# Designing a nanobody against an ACR family protein

The target is an ACR family protein from Pseudomonadota, or possibly one domain of it: MLFLLAGCSGPAPTPSKAAAVELQGQRFSVELATDDASRQHGLMMRTALAPDRGMLFVFPRTGPQAFWMKNTLIPLDILYFDAGRRLVSMQVDVPPCKADPCPTYPSDAPAIYVLELSAGTARRIGAKPGDVLKIEGDIGPVR

The starting nanobody, numbered sequentially rather than by an antibody scheme: QVQLVESGGGLVQAGGSLRLSCAASGSHVVNLFMGWYRQAPGKQRELVAAIEIQRKIWYGDFVKGRFTISRGNAKNTVYLQMNSLSVEDTAVYYCAAHQLSDYVVYHDYWGQGTQVTVSS

Here is the predicted structure of the unmutated complex.
């Protein structure tokens, strides 16, 4: 049997994969979405998200935020944070959307960080407005 | 594509009022979040007010009840009523529109800006 050294690259850039957040004393390992392309892709087509995993969206400026679940196959909790990293609002148990039109799920106040977690997580950890998001690791440039 | 045209800027005395207007044209304007940002020389662009198609409204912290955003009946025009203006409100005011995509990620469109100058 031929041993193929696959053309698979070595480890992805460490700062993005090493990123973690803490909310209500619970740690989550997060993928980062820090540019238009990654934010636009989000968690589309994922079939699972572990309870200790998530995605952290970082925008270049504070502003109105709204997410929808088009092409998102798993239910999510969507948590919105302001520039002080304080939870301003959340949309919990947001269902998948398979067909247009898909509803939007806006923030209650301007936000710059958005955390997506598996549905039910916000209730499980007791997340509430005013809670502080701790971010560990290097976010890198935001575009 | 969406095109945004601002109007209503100008010179006003402190304590005075102005009303800004922004008209959006182009395809698919029904799903726009529209709003106002401002930028003073040497400063970063900051949110003033935004309104989405279902009438959810956002204000920047510095607004403190002085400004009101509204959307016209056709839903492709937004207005910013600015009252109790002070010299710190002097800036170029930009209309912006946020269009939804295949995942909840904005495509931002910007107008050319309209100057607001508040004299003491």

All structures and binding effects here, however plausible, are computed rather than measured.

## The binder's CDR2 and CDR3

What does H98K do in CDR3, when the starting design has no reliable position on the target and H98 therefore has no known partner? It brings a predicted gain, and the mutant becomes the parent for subsequent mutations. K98 makes no consistent target contact, so the contacts leave this gain unexplained.

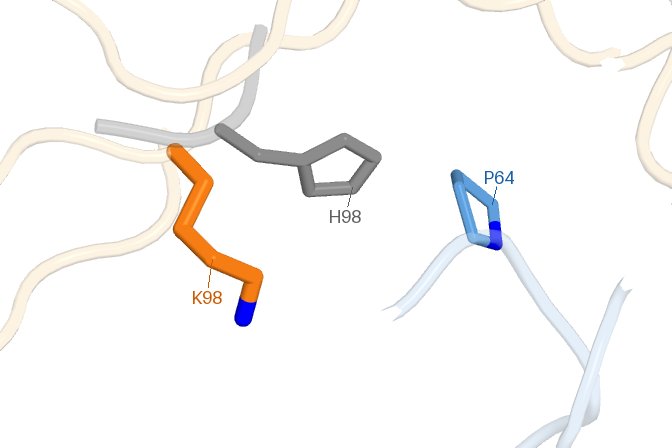
H98K near target P64, with the old side chain gray, the new one orange and the target blue. Only one of the repeated predictions is pictured each time, with dashes for its possible hydrogen bonds; the text follows the consensus of the predictions, so the two can differ.

What about I53Q+L100M+Y106T, where binder L100 rests on target W68, and I53 and Y106 graze target T104 and D36, respectively? The combination is expected to hurt, and the parent stays. The mutant cannot be placed reliably. Flexible methionine may suit W68 less well than leucine, but any of the three mutations could be responsible.

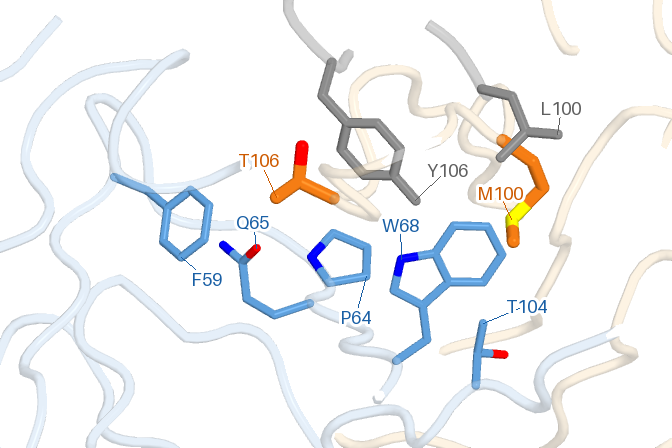
Y106T and L100M near target F59, W68 and T104, with the old binder overlaid on the new pose.

Binder Y103 lies against target M44, so how does Y103L fare? It is a poorer predicted binder and is dropped. No dependable pose emerges to show why, but simply offering methionine a hydrophobic neighbor appears insufficient.

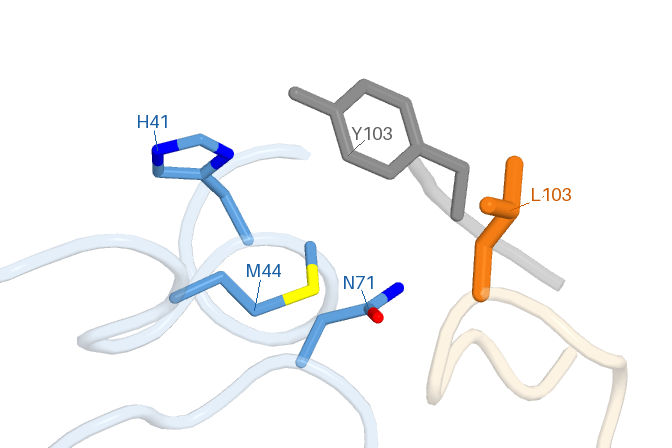
Y103L beside target H41, M44 and N71.

Binder W58 covers target P64, P106 and A109 and hydrogen-bonds to the S107 backbone, while binder Y106 brushes target D36. What follows from W58F+Y106A? The calculation disfavors it, leaving the parent unchanged. Phenylalanine lacks tryptophan's hydrogen-bond donor, but with two mutations and an uncertain pose, the cause remains open.

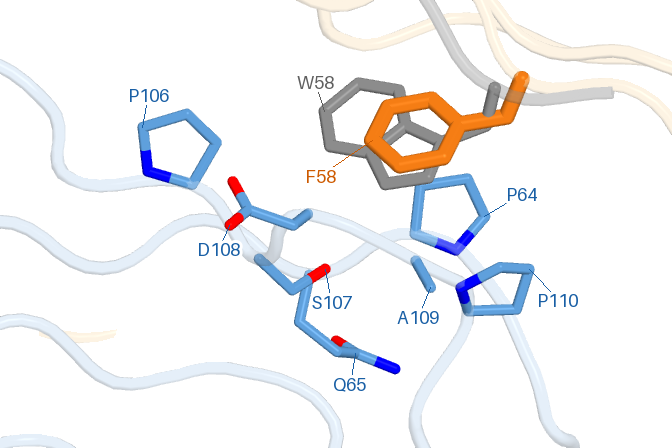
W58F among target P64, P106, S107 and A109.

## Around target Q40 and W68

Binder V104 and H107 only skim target Q40, as Y106 does target D36. What comes of V104P+Y106A+H107K? It is a better predicted binder, and all three mutations are kept. Binder P104 nestles against target Q40, M44 and W68, and A106 against target A66. Their backbones hydrogen-bond to those of W68 and A66, respectively, while K107 still just skims Q40. Binder V105 now reaches target F59 and F67, although F33, L47 and W58 lose some packing. Proline's rigidity and alanine's small size may together let the backbones meet.

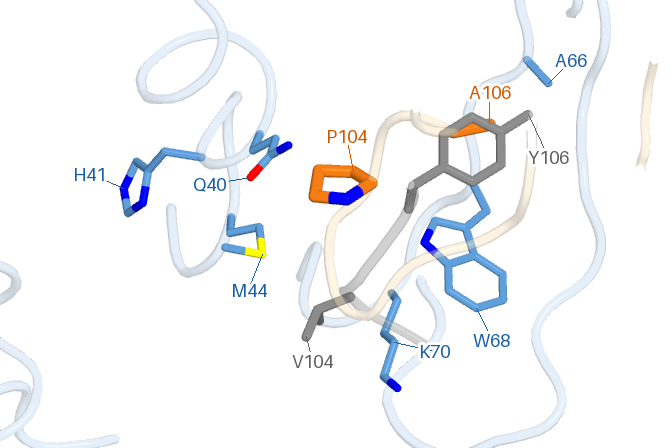
V104P and Y106A near target Q40, M44, A66 and W68, with the old binder overlaid on the new pose.

How does W58F+S101V+P104A compare? Besides that proline, it replaces binder S101, which grazes target W68, and W58, now lying on target P64 and D108 to P110 and bonded to the D108 backbone. The result is a predicted loss, so the parent stands. F58 meets target P64 and S107, V101 meets Q40, and A104 meets F67. The backbone bonds from binder positions 104 and 106 vanish, suggesting that proline helps hold the loop in register.

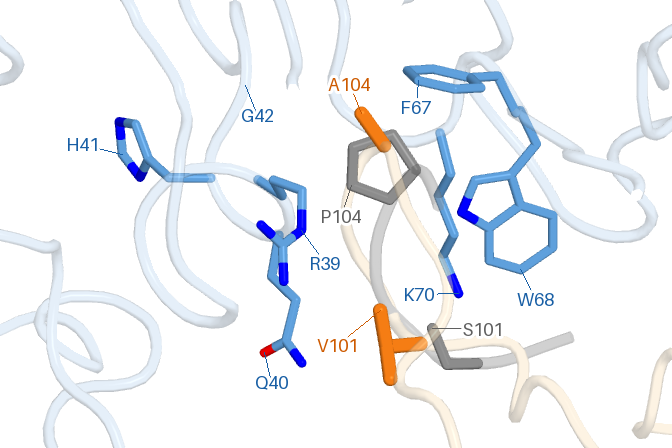
P104A and S101V near target Q40, F67 and W68.

Binder Y103 leans on target Q40 and M44, its backbone bonded to W68, and binder V105 sits against target F57, F59 and F67. What does Y103G+V105P do? It yields a large predicted gain and becomes the parent. G103 keeps the W68 bond, and P105 fits against target R39, F59 and F67. Binder P104 adds target H41, S101 bonds to target Q40, and K98 switches its bond from target Q65 to the P64 backbone. Binder D102 loses a salt bridge to target K70. Glycine may permit a turn that the two prolines then stiffen.

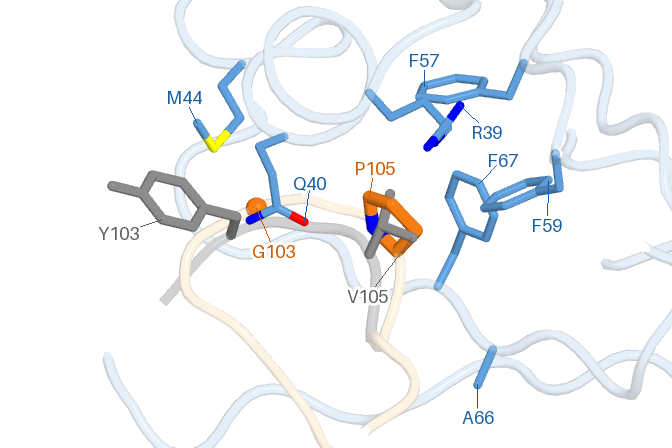
V105P and Y103G near target R39, Q40, M44, F59 and F67.

Where does W58F+D102G+P105I lead, with binder W58 still on target P64 and D108 to P110, D102 brushing Q40 and M44, and P105 seated on R39, F59 and F67? It is strongly disfavored by the calculation and discarded. The model finds no trustworthy placement, perhaps because isoleucine, though hydrophobic, cannot constrain the backbone as proline does.

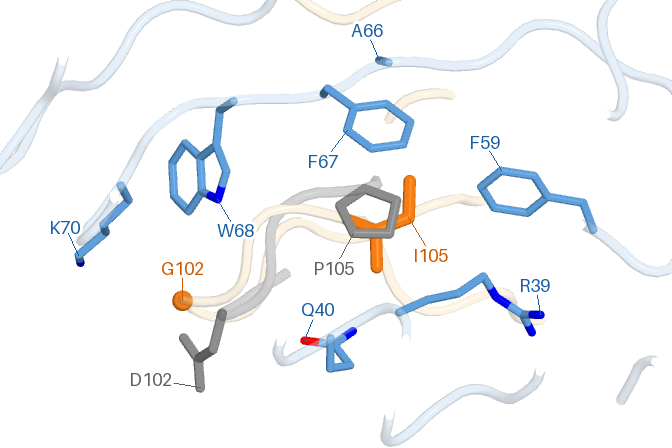
P105I and D102G near target R39, Q40, F59 and F67.

## CDR1 and its neighboring loops

Binder L32 in CDR1 rests on target T104, and D102 lightly touches target Q40 and M44. What is the effect of L32I+D102G? The predicted loss is large, and neither mutation is kept. I32 still meets T104, and G102 grazes target Q40, M44, K70 and N71. Binder K56 gains contact with target D108, but K98 and S101 lose their bonds to target P64 and W68, and A106 loses its packing. The cost may therefore be indirect, arising from how the loops sit.

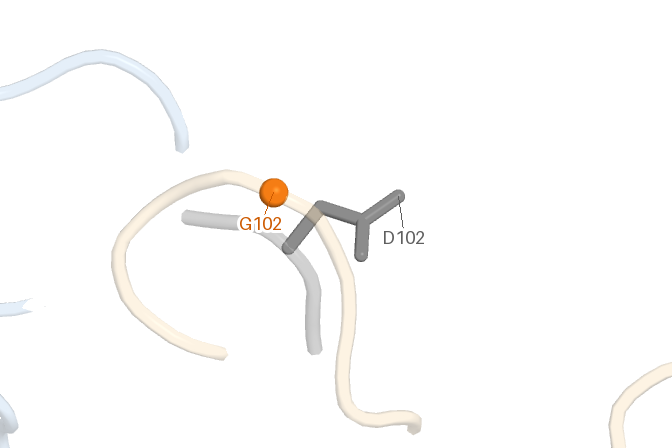
D102G, with no target residue close enough to be drawn.

What happens with F33R+K98T+P105W? Binder F33 and K98 both press on target P64, K98 also bonding to its backbone and touching Q65, while P105 occupies the target's R39, F59 and F67 patch. This is a much poorer predicted binder, and the parent remains. Its pose is unresolved. Tryptophan may crowd the patch, arginine puts charge against a nonpolar ring, and threonine is probably too short for lysine's bond.

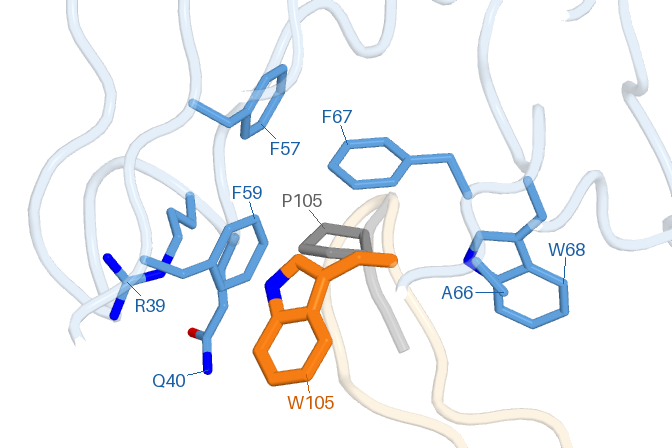
P105W among target R39, F57, F59 and F67.

And E52S+W58F+D102G? Binder E52 grazes target P106, D102 grazes Q40 and M44, and W58 spans P64 and D108 to P110, bonding to the D108 backbone. The set is expected to help and is carried forward. F58 preserves the packing without the bond, while binder K56 now bonds to that backbone. S52 has no steady partner, and G102 makes only glancing contacts. Binder F33 and L47 gain packing on target A66 and P64, though A106 loses its packing and S101 its W68 bond. Shedding two little-used negative charges may help, with K56 perhaps covering for tryptophan's donor.

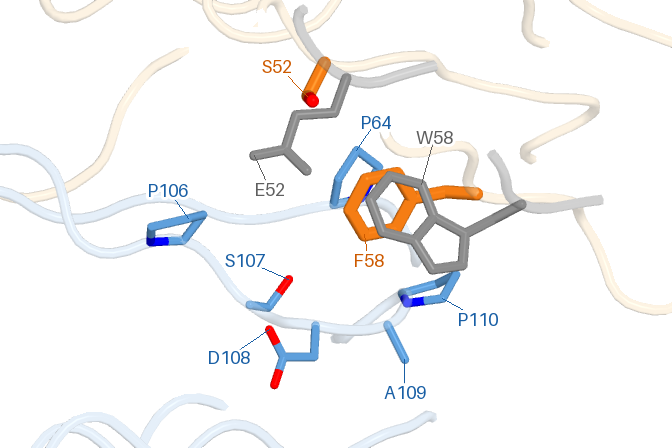
W58F and E52S near target P64, P106, D108 and P110.

Binder F33 now spans target P64, Q65 and A66, and P105 adds a backbone bond to target Q40 to its packing. How does the calculation treat F33H+P105I? It strongly disfavors the pair, which is set aside. No reliable pose results. Histidine may be too polar here, and the loop may again miss proline's constraint.

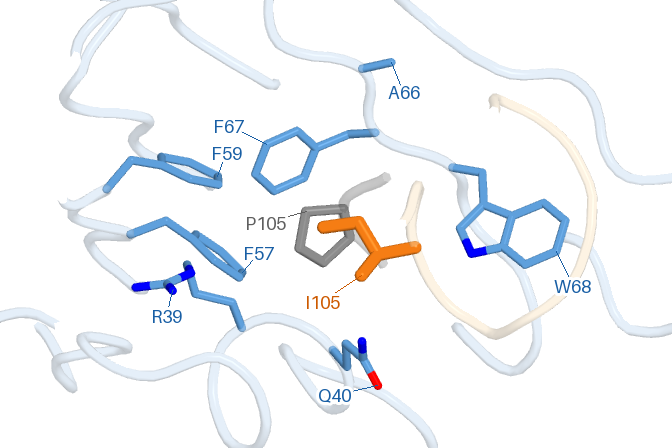
P105I beside target R39, Q40, F59 and F67.

What if those same two residues change along with binder G102, which skims target Q40, M44 and W68, in F33I+G102A+P105A? A large predicted loss leaves the parent in place. I33 retains phenylalanine's partners and A102 stays peripheral, while A105 keeps target R39, F67 and the Q40 bond but loses F59. Binder L32, L47 and K56 lose packing as Y37, R45 and L100 gain contacts, which suggests a less favorable seating.

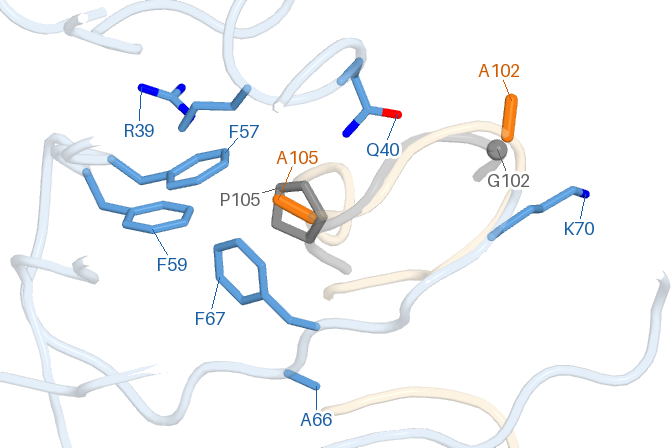
P105A and G102A near target R39, Q40, F59 and F67.

## The middle of CDR3

Binder G103 and P104 make backbone bonds to target W68, and G103 and P105 to target Q40, while the prolines cover target R39, Q40, H41, M44, F59 and F67. What does G103V+P104Y+P105Q bring? It is expected to hurt greatly and is not adopted. The binder shifts: V103 rests on target P101 and pairs backbones with target C102, Y104 brushes target C102 and T104, and Q105 lies on W68. The loop has probably lost the shape that fits its former site.

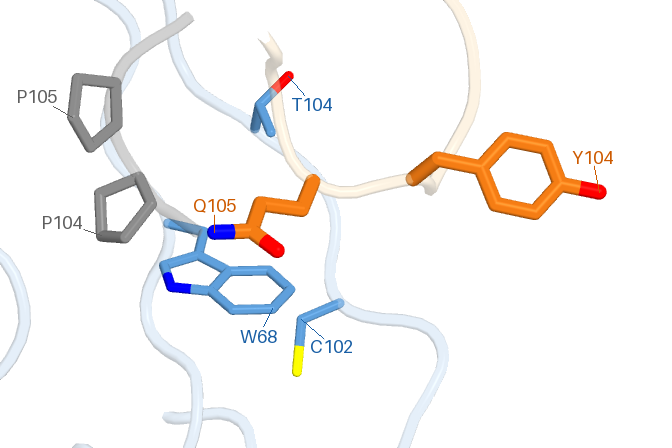
P104Y and P105Q near target W68, C102 and T104, with the old binder overlaid on the new pose.

How does G102L+G103Y fare, given binder G102's light touch on target Q40, M44 and W68, and G103's backbone bonds to Q40 and W68? It is a far poorer predicted binder, so both glycines stay. L102 only grazes target W68 and K70. Y103 lies on Q40 and M44 and keeps the W68 bond, but the Q40 bond goes, and binder L32 and F33 lose contacts. Bulk here may lever CDR1 away.

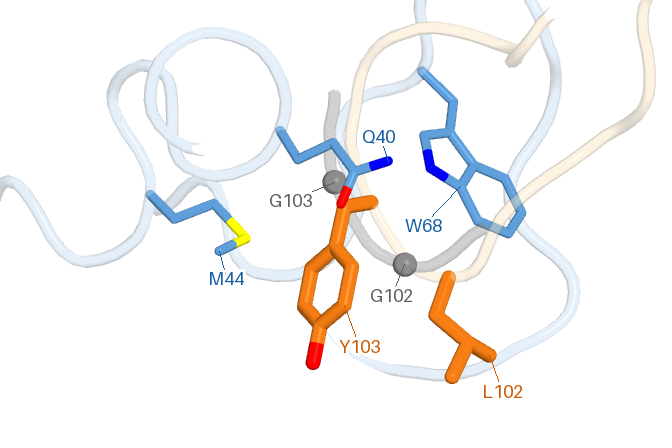
G103Y and G102L beside target Q40, M44 and W68.

What of Y59T+P105A, where binder Y59 just reaches target P110, and P105 holds target R39, F59 and F67 and bonds to Q40? The calculation strongly disfavors it, and the parent is retained. T59 has no stable contact. A105 keeps the bond but trades F59 for target F57, while binder L32, F33 and F58 lose packing despite gains elsewhere. Alanine preserves much of the local contact, so proline's contribution may be largely one of shape.

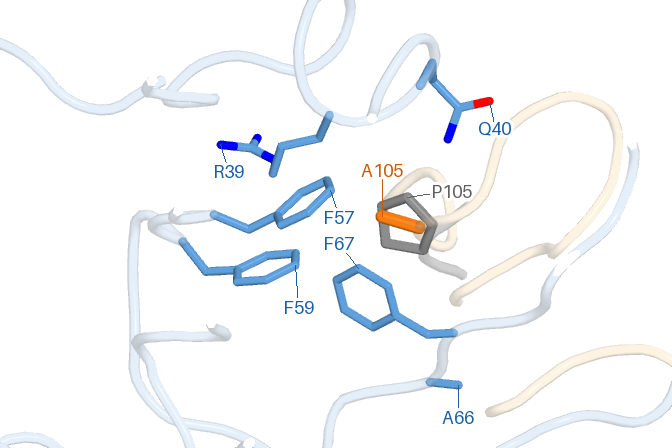
P105A among target R39, Q40, F57, F59 and F67.

## The whole interface

The best design, a far better predicted binder than the start, carries E52S+W58F+H98K+D102G+Y103G+V104P+V105P+Y106A+H107K and has a confidently modelled interface: QVQLVESGGGLVQAGGSLRLSCAASGSHVVNLFMGWYRQAPGKQRELVAAISIQRKIFYGDFVKGRFTISRGNAKNTVYLQMNSLSVEDTAVYYCAAKQLSGGPPAKDYWGQGTQVTVSS

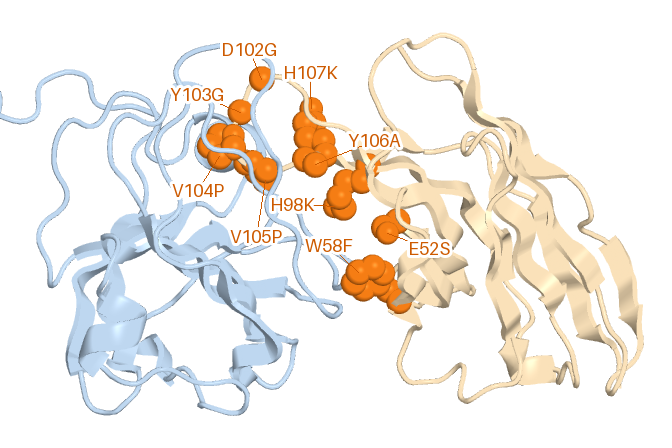
The final complex, with the target pale blue, the binder pale orange and side chains that differ from the start as orange spheres.

What, then, does this target want? The predictions favor a compact glycine-proline-proline-alanine stretch at binder positions 103 to 106. Its backbone bonds to target Q40, A66 and W68, while the proline rings lie against the target's R39 to H41 helix, M44, F59 and F67.

Around this core, they favor nonpolar binder side chains: F33, L47 and F58 on target P64, and L32 and L100 on target T104. Binder lysines supply polar links, K98 to the P64 backbone, and K56 and K107 through salt bridges to target D108 and D36. The binder's framework Y37 and W110 rest on target R61.

The predictions disfavor replacing either proline, putting bulk at binder position 103, or exchanging F33. Those mutations mostly come in combination, so the evidence supports preserving the loop's shape and its surrounding packing more firmly than it supports any single residue.